The binder covers a mostly stranded patch of its target, a DUF2057 domain-containing protein from Gammaproteobacteria. Greasy side chains line parts of that patch, with acidic and basic ones set between them. Nothing here was measured in a lab: structures and outcomes alike are computed, and each effect is called from how a structure prediction model scores the interface.

Target sequence: MKKLGMLLLSLVAFGASAAENLQLDLNLYLNNQLVKTHVVKTEEDKTQTVTADDILKFDVTPTLDEQIVTLTSALYKFENGSYNKFQEPKLMVNLNEPATIEVGTEGVEVYRIEITASKI

Starting binder, 94 residues: PDTFAKIKTKKGEFTVRVTELGLLIIESDDETIYVLPNETGKEYKLKSGKKIVIDEDDKSQYDKDGNLIAEIPKKKYKPKETAAALAAYKAAQA

A model of the two together, with the target as the first chain:
């Protein structure tokens, strides 16, 4: 006696693609020399990592509230073969308005991050 | 050499600086504030109306508007050294 297997109901959930609704334009500097340019499209509350090899790593997480973007970040300098966190800047900026973070030791080692957030 | 953190936006510029002797200096477009290490937890009001608080546990400090304040060295306060550091800093800036 042969029994035919019943078809299963397959629930295909189309996850709505989260729309990437933010763009971050970043320039990273060491001692006034540009060491990395990066443009990233992202969504809120997603950490983006930008690395200038053997120099600097920058983590940034954007949160948008109307026209205000809160940028929660971490700066790591490359020393002794690893990236070591040395600052955790947090900014509140308007969309489309450039901001600059500059951190370091005067006349020795100065890191600068230029960042603009825009809605896409 | 001094260590510092600076934030620059369309609305202005804000700098937190720490000298070699541990003197904390807060600079804005309109004013400069000198904060002794033993004055942590005090609220400072800038001419802009912004208020800032210096936290004792600071690796990074933020004002009420979320602007970065630089990491403060965790040096033991020595009153004689701190007063001398302030006097020397003011003399150098004259």
């Amino acid at each position: 006696m042969k029994k035919l297997g019943m078809l299963l109901l397959s629930l295909v959930a189309f996850g709505a693609s989260a729309a990437e609704n933010l763009q971050l334009d970043l320039n990273l500097y060491l001692n006034n020399q540009l060491v990395k340019t990066h443009v990233v499209k992202t969504e809120e509350d997603k950490t983006q990592t930008v690395t200038a090899d053997d120099i600097l790593k920058f983590d940034v997480t954007p949160t948008l509230d109307e026209q205000i973007v809160t940028l929660t970040s971490a700066l790591y300098k490359f020393e002794n073969g690893s990236y070591n966190k040395f600052q955790e800047p947090k900014l509140m900026v308007n969309l489309n308005e450039p901001a600059t973070i500059e951190v370091g030791t005067e006349g020795v080692e100065v890191y600068r991050i230029e960042i603009t957030a825009s809605k896409i | 050499p001094d260590t510092f953190a600076k934030i620059k936006t369309k609305k202005g510029e804000f700098t937190v600086r720490v000298t070699e002797l541990g003197l904390l200096i807060i600079e804005s477009d309109d004013e400069t504030i000198y904060v002794l290490p033993n004055e942590t937890g005090k609220e400072y009001k800038l001419k802009s109306g912004k208020k800032i608080v210096i936290d004792e546990d600071d690796k990074s400090q933020y004002d009420k508007d979320g602007n970065l304040i630089a990491e403060i060295p965790k040096k033991k306060y020595k009153p004689k050294e701190t007063a001398a550091a302030l006097a020397a800093y003011k003399a150098a800036q004259a």

On the target, the patch spans two stretches, roughly Lys85 to Val93 and Glu97 to Val110. In the starting design, the binder's first strand does most of the work. Its backbone pairs with the target's Thr100, Glu102 and Gly104, while Phe4 and Ile7 offer greasy side chains. Arg17, on the second strand, forms a salt bridge with the target's Glu106. This design is the first current lead.

## Variant 1: positions 8, 9 and 62

Do the substitutions Lys8Leu, Thr9Ile and Tyr62Gln, made together, help or hurt?

Result: They hurt, with a large predicted loss, and the current lead stays. In the lead, Lys8 pairs through its backbone with the target's Thr100, Thr9 lightly touches Val93, Pro98 and Ala99, and Tyr62 rests against Lys90. The model no longer places the variant with confidence, so its new contacts can't be read. One possible factor is that Gln62 lacks the broad aromatic ring that Tyr62 lays on Lys90, but the three changes aren't separated.

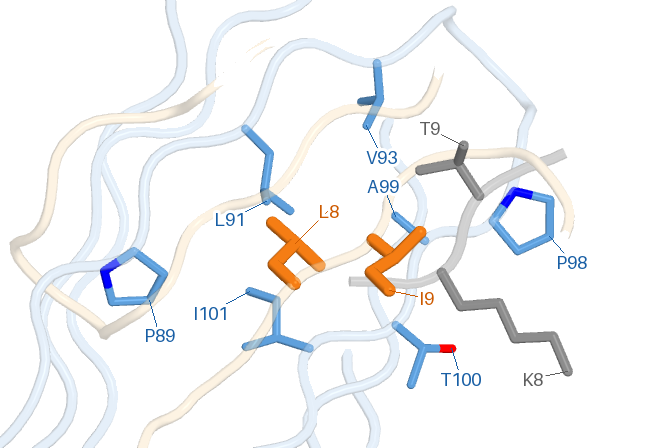
Lys8Leu and Thr9Ile laid onto the earlier design's pose, with old side chains gray, new ones orange and target residues including Leu91, Val93 and Thr100 blue. These views use one predicted model apiece and draw its polar contacts as dashes; the discussion ignores those that don't recur across predictions.

## Variant 2: positions 4 and 65

How does combining Phe4Leu with Asp65Thr change affinity for the target?

Result: It probably lowers it, and by a lot; the current lead stays. Phe4 sits on the first strand, packed against the target's Glu102, Gly104, Glu106 and Val110, with its backbone paired to Gly104. Asp65 lies in a loop with no steady target contact. The variant has no trustworthy predicted pose. Leu is smaller than Phe and may fill this site less well, though the pair was tested only together.

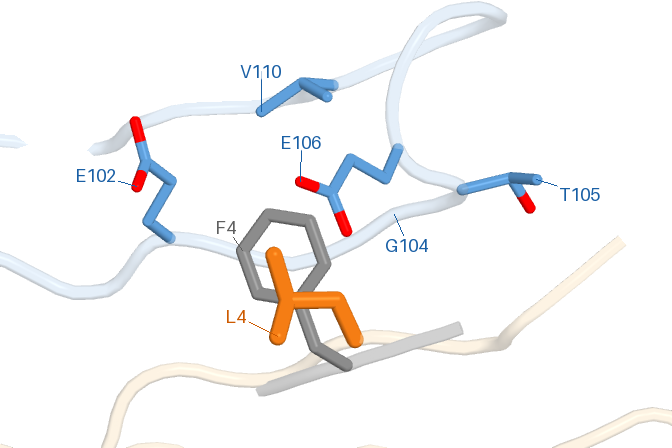
Phe4Leu laid onto the earlier design's pose, near the target's Glu102, Gly104, Glu106 and Val110.

## Variant 3: positions 10, 17 and 71

Is there any binding penalty from Lys10Arg, Arg17Glu and Glu71Lys together?

Result: Yes, a large predicted penalty, and the current lead stays. Lys10 packs on the target's Glu97 from a loop, Arg17 holds its salt bridge with Glu106, and Glu71, on the last strand, grazes Gln87. The model loses confidence in how the variant docks. A likely contributor is Arg17Glu, which would set a negative charge where the target already has one, but the trial doesn't isolate it.

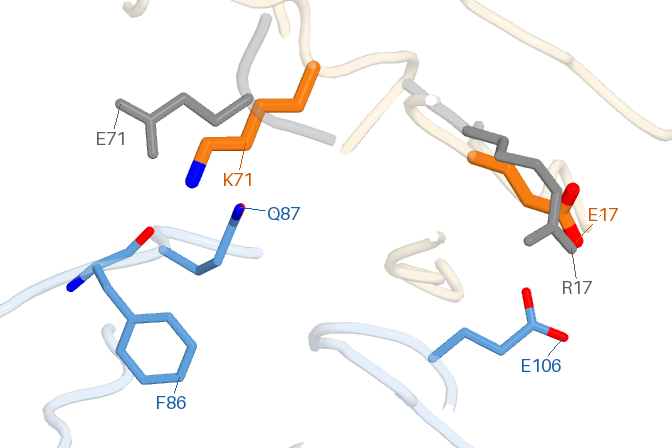
Arg17Glu and Glu71Lys laid onto the earlier design's pose, with the target's Phe86, Gln87 and Glu106.

## Variant 4: positions 4, 7 and 11

I would like to ask, if you don't mind, whether Phe4Asn, Ile7Val and Lys11His are bad news for the binding of the binder.

Result: Yes, bad news, and the predicted loss is large. The current lead stays. Phe4 has the contacts described above, Ile7 packs on the target's Leu91, and Lys11 lightly touches Asn94. No reliable pose remains to show what replaces them. Asn is small and polar, so it probably can't replace Phe's greasy packing; how much the other two changes matter is unknown.

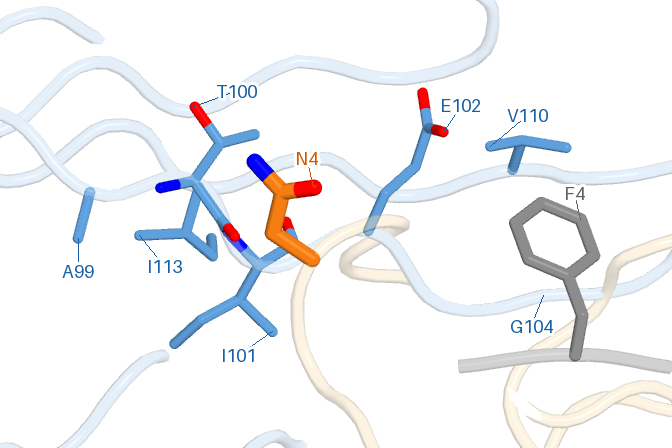
Phe4Asn laid onto the earlier design's pose, near target residues including Glu102, Gly104 and Val110.

## Variant 5: positions 4 and 71

Is the interaction with the target likely to be reinforced by Phe4Val plus Glu71Gln?

Result: No, it is likely undermined, by a plain margin, and the current lead stays. This time the pose can be read. Val4 keeps the backbone pairing with the target's Gly104, but its side chain packs only on Glu106. Gln71 gains hydrogen bonds and packing at Gln87 and Glu88, while the binder's Lys6 loses its salt bridge with Glu102. Val's smaller side chain may explain the thinner packing at position 4, and the gains at position 71 don't rescue the prediction.

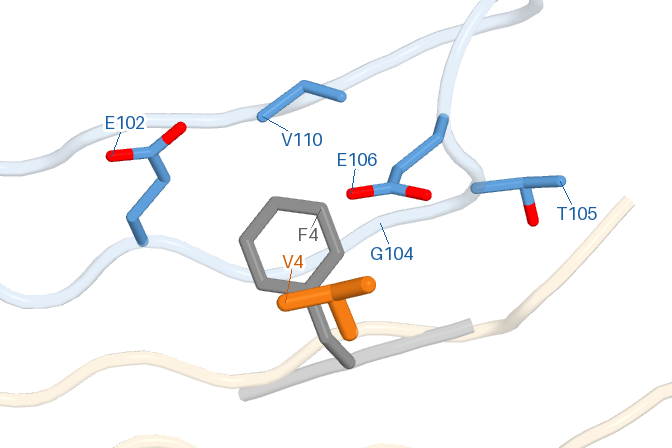
Phe4Val beside the target's Glu102, Gly104, Thr105, Glu106 and Val110.

## Variant 6: positions 7 and 59

I'm planning to introduce Ile7Glu and Lys59Gln. What happens to binding?

Result: Predicted binding decreases sharply, and the current lead stays. Ile7 is a first-strand residue whose side chain packs on the target's Leu91; Lys59 has no steady target contact. The variant's pose is too uncertain to yield contacts. Glu would put a charge against greasy Leu91, a plausible cause, although Lys59Gln came along with it.

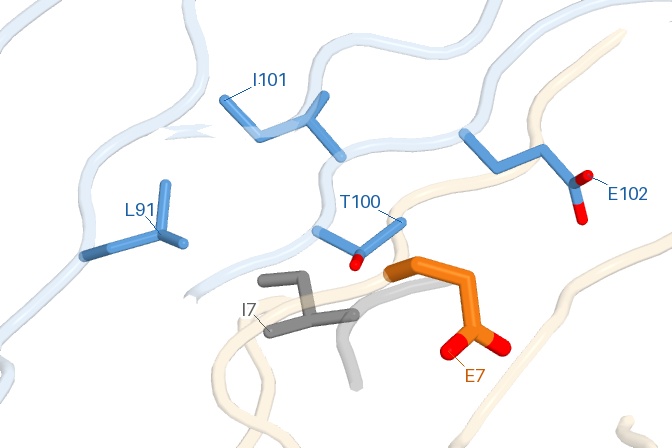
Ile7Glu near the target's Leu91, Thr100, Ile101 and Glu102.

## Variant 7: positions 4, 11 and 71

Does the set Phe4Met, Lys11Arg and Glu71Asp help or hurt?

Result: It hurts, with a large predicted drop, so the current lead stays. Phe4 gives up its ring, while Lys11 and Glu71, which only graze the target's Asn94 and Gln87, keep their charges. Again there is no dependable pose. Met is still greasy and the other swaps are mild, so the known contacts don't explain the size of the drop.

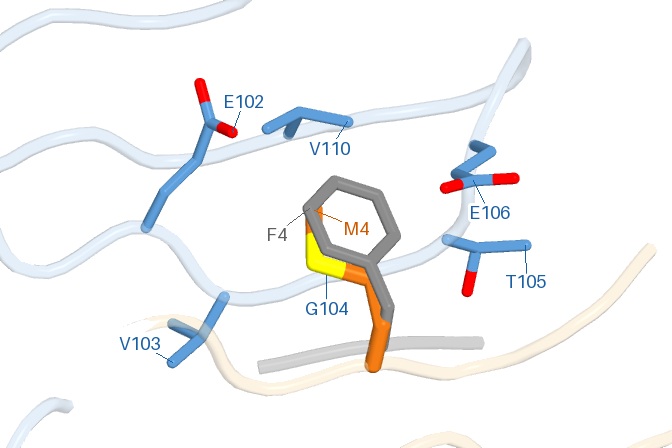
Phe4Met near target residues including Glu102, Gly104, Glu106 and Val110.

## Variant 8: positions 73 and 77

How do Pro73Ser and Tyr77Phe together change affinity for the target?

Result: They probably raise it, by a large margin, and this variant becomes the current lead. Neither original residue has a steady target contact. Afterwards, the backbone of Ser73, on the last strand, hydrogen-bonds to the target's Gln87, and Phe77 brushes the same residue. Nearby, the backbones of Ile69 and Glu71 now pair with Met92 and Lys90. Serine's backbone is freer to hydrogen-bond than proline's, which may let this strand settle along the target, though Tyr77Phe isn't ruled out as a contributor.

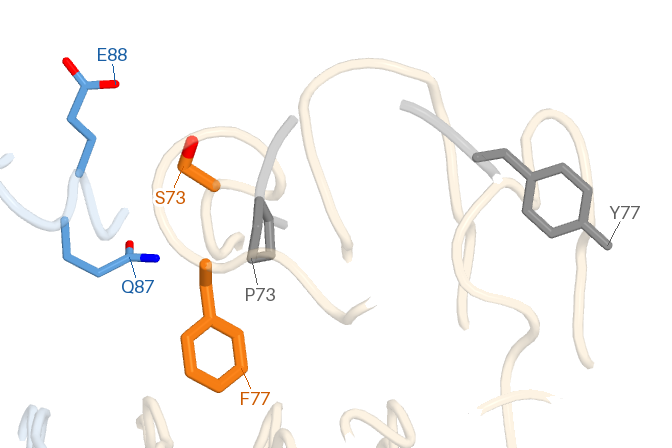
Pro73Ser and Tyr77Phe, with the old binder laid onto the new pose, beside the target's Gln87 and Glu88.

## Variant 9: positions 10 and 71

Is there any binding penalty from Lys10Leu and Glu71Gln?

Result: None is predicted, and no bonus either; the current lead stays. Leu10 still packs on the target's Glu97, as Lys10 did. Gln71 keeps the backbone pairing with Lys90. That pairing doesn't run through the side chain, which may be why losing the charge at position 71 costs so little.

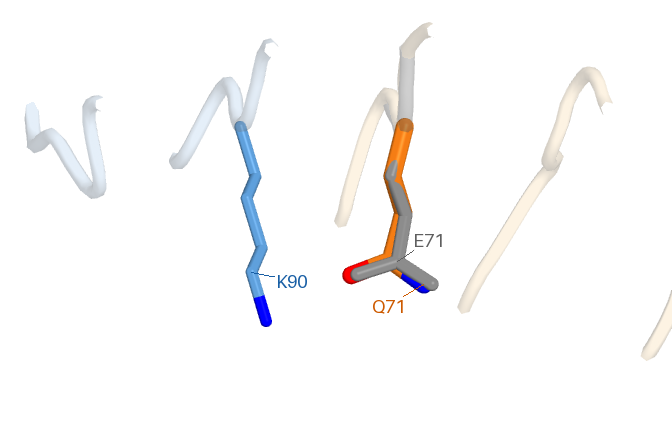
Glu71Gln beside the target's Lys90.

## Variant 10: positions 14, 71 and 76

I would like to ask, if you don't mind, whether Phe14Ile, Glu71Gln and Lys76Asn are bad news for the binding of the binder.

Result: No, the prediction is neither good news nor bad, and the current lead stays. Position 14, on the second strand, has no steady target contact with either residue. Gln71 keeps its backbone pairing with the target's Lys90. In a loop, Lys76 merely grazes Phe86, whereas Asn76 packs on it and its side chain hydrogen-bonds to that residue's backbone. Why this extra contact brings no overall gain isn't clear from the contacts.

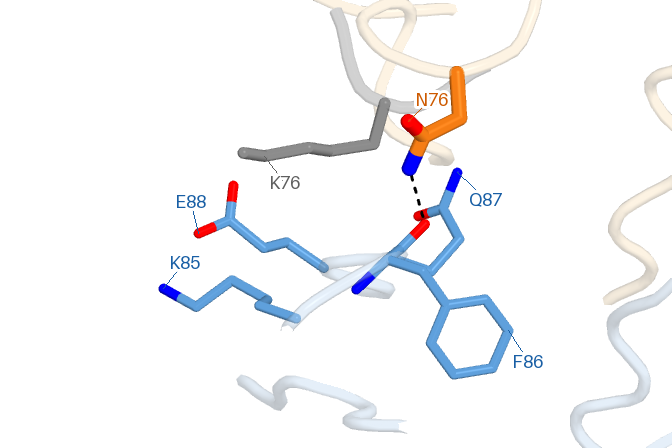
Lys76Asn near the target's Lys85, Phe86, Gln87 and Glu88.

## Variant 11: positions 41, 58 and 81

Is the interaction with the target likely to be reinforced by Gly41Ile, Asp58Lys and Glu81Asn?

Result: Yes, it is likely reinforced, by a plain margin, and this variant becomes the current lead. Yet none of the three positions has a steady target contact, before or after. The contacts therefore don't explain the gain, and nothing shows which substitution matters.

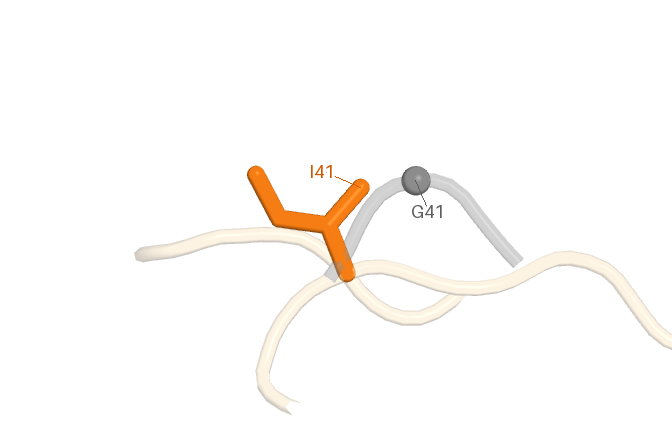
Gly41Ile, with no target residue close enough to be drawn.

## Variant 12: positions 59 and 76

I'm planning to introduce Lys59Ile and Lys76Asn. What happens to binding?

Result: Predicted binding increases by a plain margin, and the variant becomes the current lead. Position 59 touches nothing on the target, before or after. Lys76 only skims the target's Lys85, while Asn76 packs on Phe86 and its side chain hydrogen-bonds to Phe86's backbone. Ser73 gives up its packing on Glu88. Asn76's short polar side chain seems to suit this spot, but the same substitution made no clear difference in variant 10, so the credit stays open.

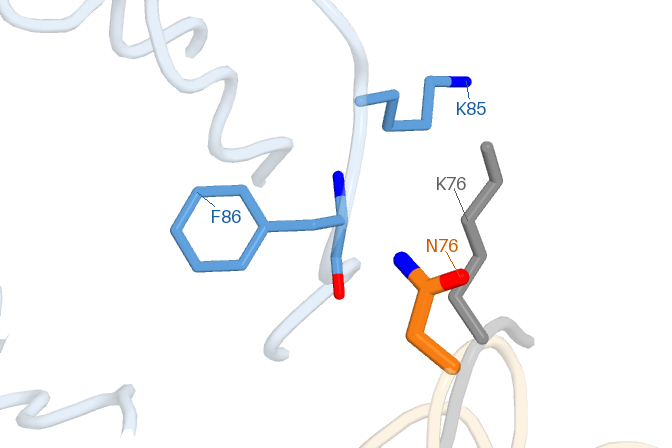
Lys76Asn beside the target's Lys85 and Phe86.

## Variant 13: positions 4 and 71

Do Phe4Tyr and Glu71Asp help or hurt?

Result: Neither, by the prediction, and the current lead stays. Tyr4 keeps the backbone pairing with the target's Gly104 and the packing on Glu102, Glu106 and Val110, and adds a hydrogen bond to Glu102. Asp71 keeps its backbone pairing with Lys90 and packs on it too. Tyr retains an aromatic ring, which may be why it stands in well for Phe.

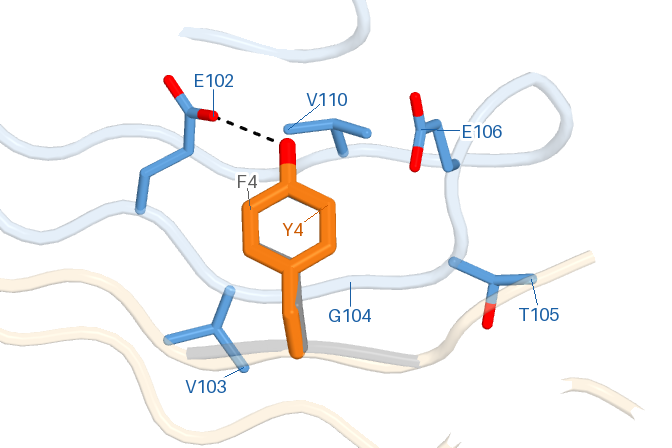
Phe4Tyr near target residues including Glu102, Gly104, Glu106 and Val110.

## Variant 14: positions 4, 10 and 71

How does the trio Phe4Met, Lys10Thr and Glu71Ile change affinity for the target?

Result: It probably leaves it unchanged, and the current lead stays. Met4 still packs on the target's Glu102, Glu106 and Val110 and keeps the backbone pairing with Gly104. Thr10 packs on and hydrogen-bonds to Glu97, and Ile71 packs on Lys90 with its backbone pairing intact. Lys11 gains contacts with Met92 and Asn94, while Thr3 and Leu68 lose packing on Thr105 and Lys90. Met's long, greasy side chain probably covers much of what Phe covered.

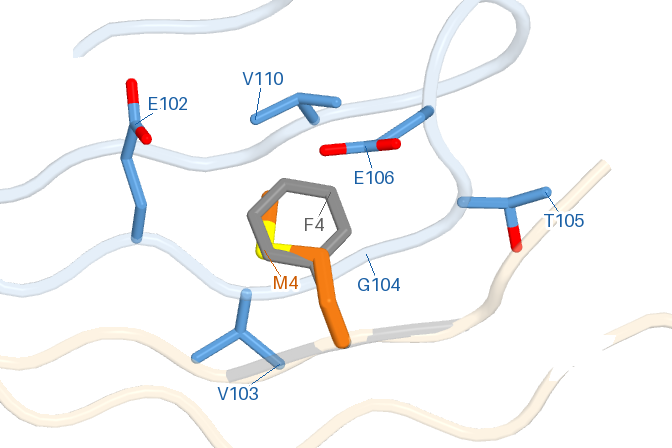
Phe4Met near target residues including Glu102, Gly104, Glu106 and Val110.

## Variant 15: positions 8 and 77

Is there any binding penalty from Lys8Arg and Phe77Val?

Result: None is predicted, and no bonus either, so the current lead stays. Arg8 keeps the backbone pairing with the target's Thr100 and packs on it as well; Val77 brushes Gln87 much as Phe77 did. Elsewhere, Lys6 gains a salt bridge with Glu102, but Asn76 loses its contacts with Phe86. Arg keeps Lys's positive charge, which may be why the swap is mild.

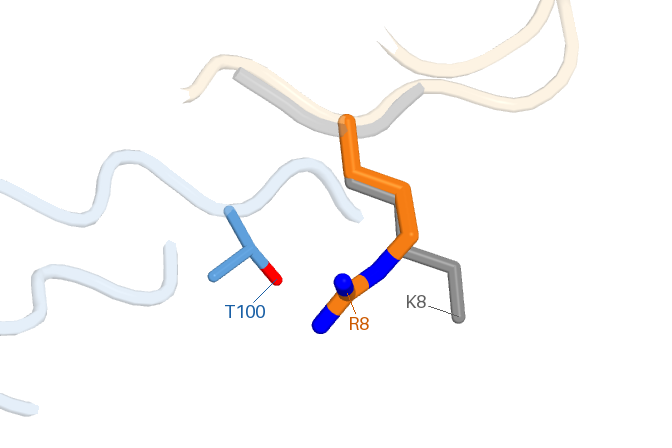
Lys8Arg beside the target's Thr100.

## Variant 16: positions 2 and 75

I would like to ask, if you don't mind, whether Asp2Tyr and Lys75Tyr are bad news for the binding of the binder.

Result: Yes, bad news, with a plain predicted loss, and the current lead stays. Asp2 pairs through its backbone with the target's Glu106, despite the like charges close by. Tyr2 keeps the pairing and removes the clash of charge. Tyr75 packs on Lys85 and Phe86, where Lys75 only grazed them. These contacts look no poorer, so they don't account for the loss.

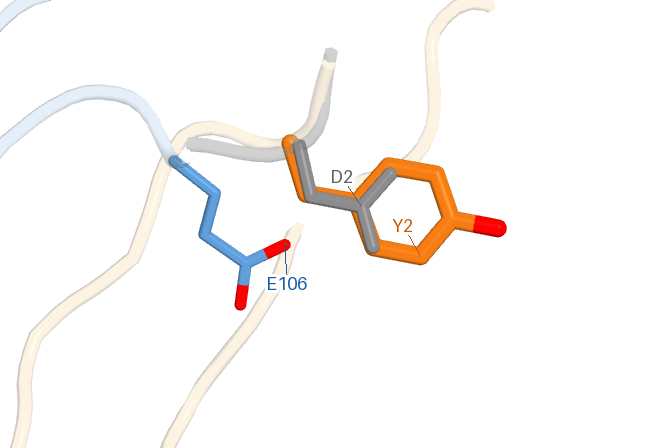
Asp2Tyr beside the target's Glu106.

## Variant 17: positions 14, 21 and 64

Is the interaction with the target likely to be reinforced by Phe14Leu, Leu21Ala and Lys64Glu?

Result: No, it is likely left as is, and the current lead stays. None of the three positions has a steady target contact, before or after. Small packing gains appear elsewhere, from Ile7 to the target's Pro89, Thr9 to Leu91 and Lys11 to Met92, without lifting the prediction. With the changes away from the interface, a muted effect is unsurprising.

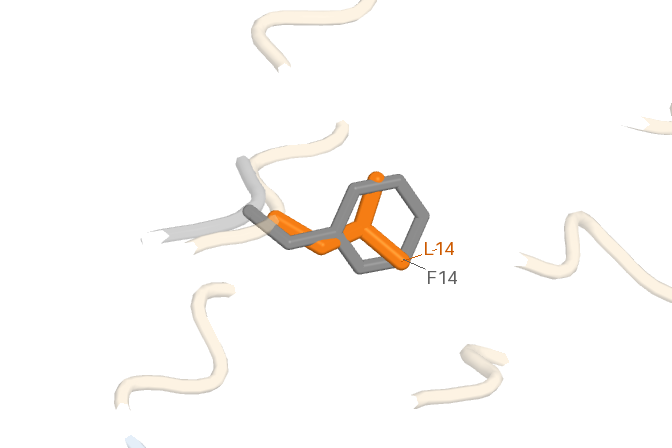
Phe14Leu, with no target residue close enough to be drawn.

## The best design

The best design is variant 12, predicted to be far better than the start. It carries Pro73Ser, Tyr77Phe, Gly41Ile, Asp58Lys, Glu81Asn, Lys59Ile and Lys76Asn.

Final binder: PDTFAKIKTKKGEFTVRVTELGLLIIESDDETIYVLPNETIKEYKLKSGKKIVIDEDKISQYDKDGNLIAEISKKNFKPKNTAAALAAYKAAQA

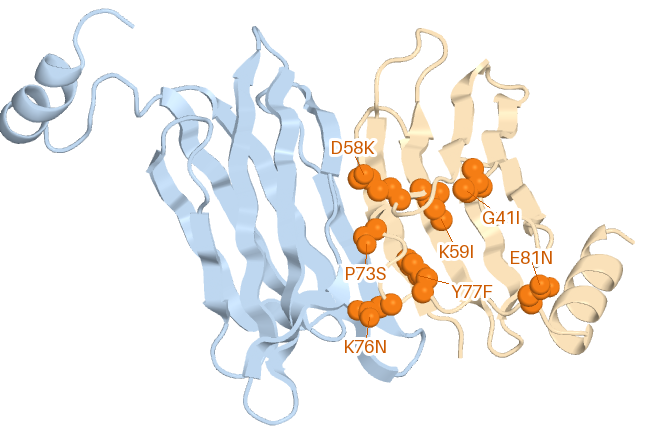
The whole final complex, with the target pale blue, the binder pale orange and the side chains that differ from the start shown as orange spheres.

## What this target wants from a binder

The predictions favor two binder strands whose backbones pair with the target: the first along Thr100 to Glu106, the last along Gln87 to Met92. At position 4, they favor a large greasy side chain. Phe serves throughout, and Tyr and Met match it in the later lead, although Met was in a failing set earlier. Leu, Val and Asn appeared only in losing sets.

Position 7 seems to want Ile against the target's Leu91, since the sets containing Val or Glu both failed. Position 17 suits a positive charge facing Glu106; avoiding a negative one there is sensible, if not proven in isolation. At position 8, Lys and Arg both serve, while Leu came only in a failing set.

Along the last strand, Ser at 73 is favored over Pro, with Tyr77Phe sharing the credit. Position 71 tolerates Gln, Asp and Ile once its backbone is paired, and position 10 accepts Leu or Thr against Glu97. Asn at 76 can reach Phe86's backbone, though its benefit is uncertain. Asp2Tyr with Lys75Tyr is best avoided as a pair. Finally, substitutions far from the target can also shift the prediction, for reasons the contacts don't reveal.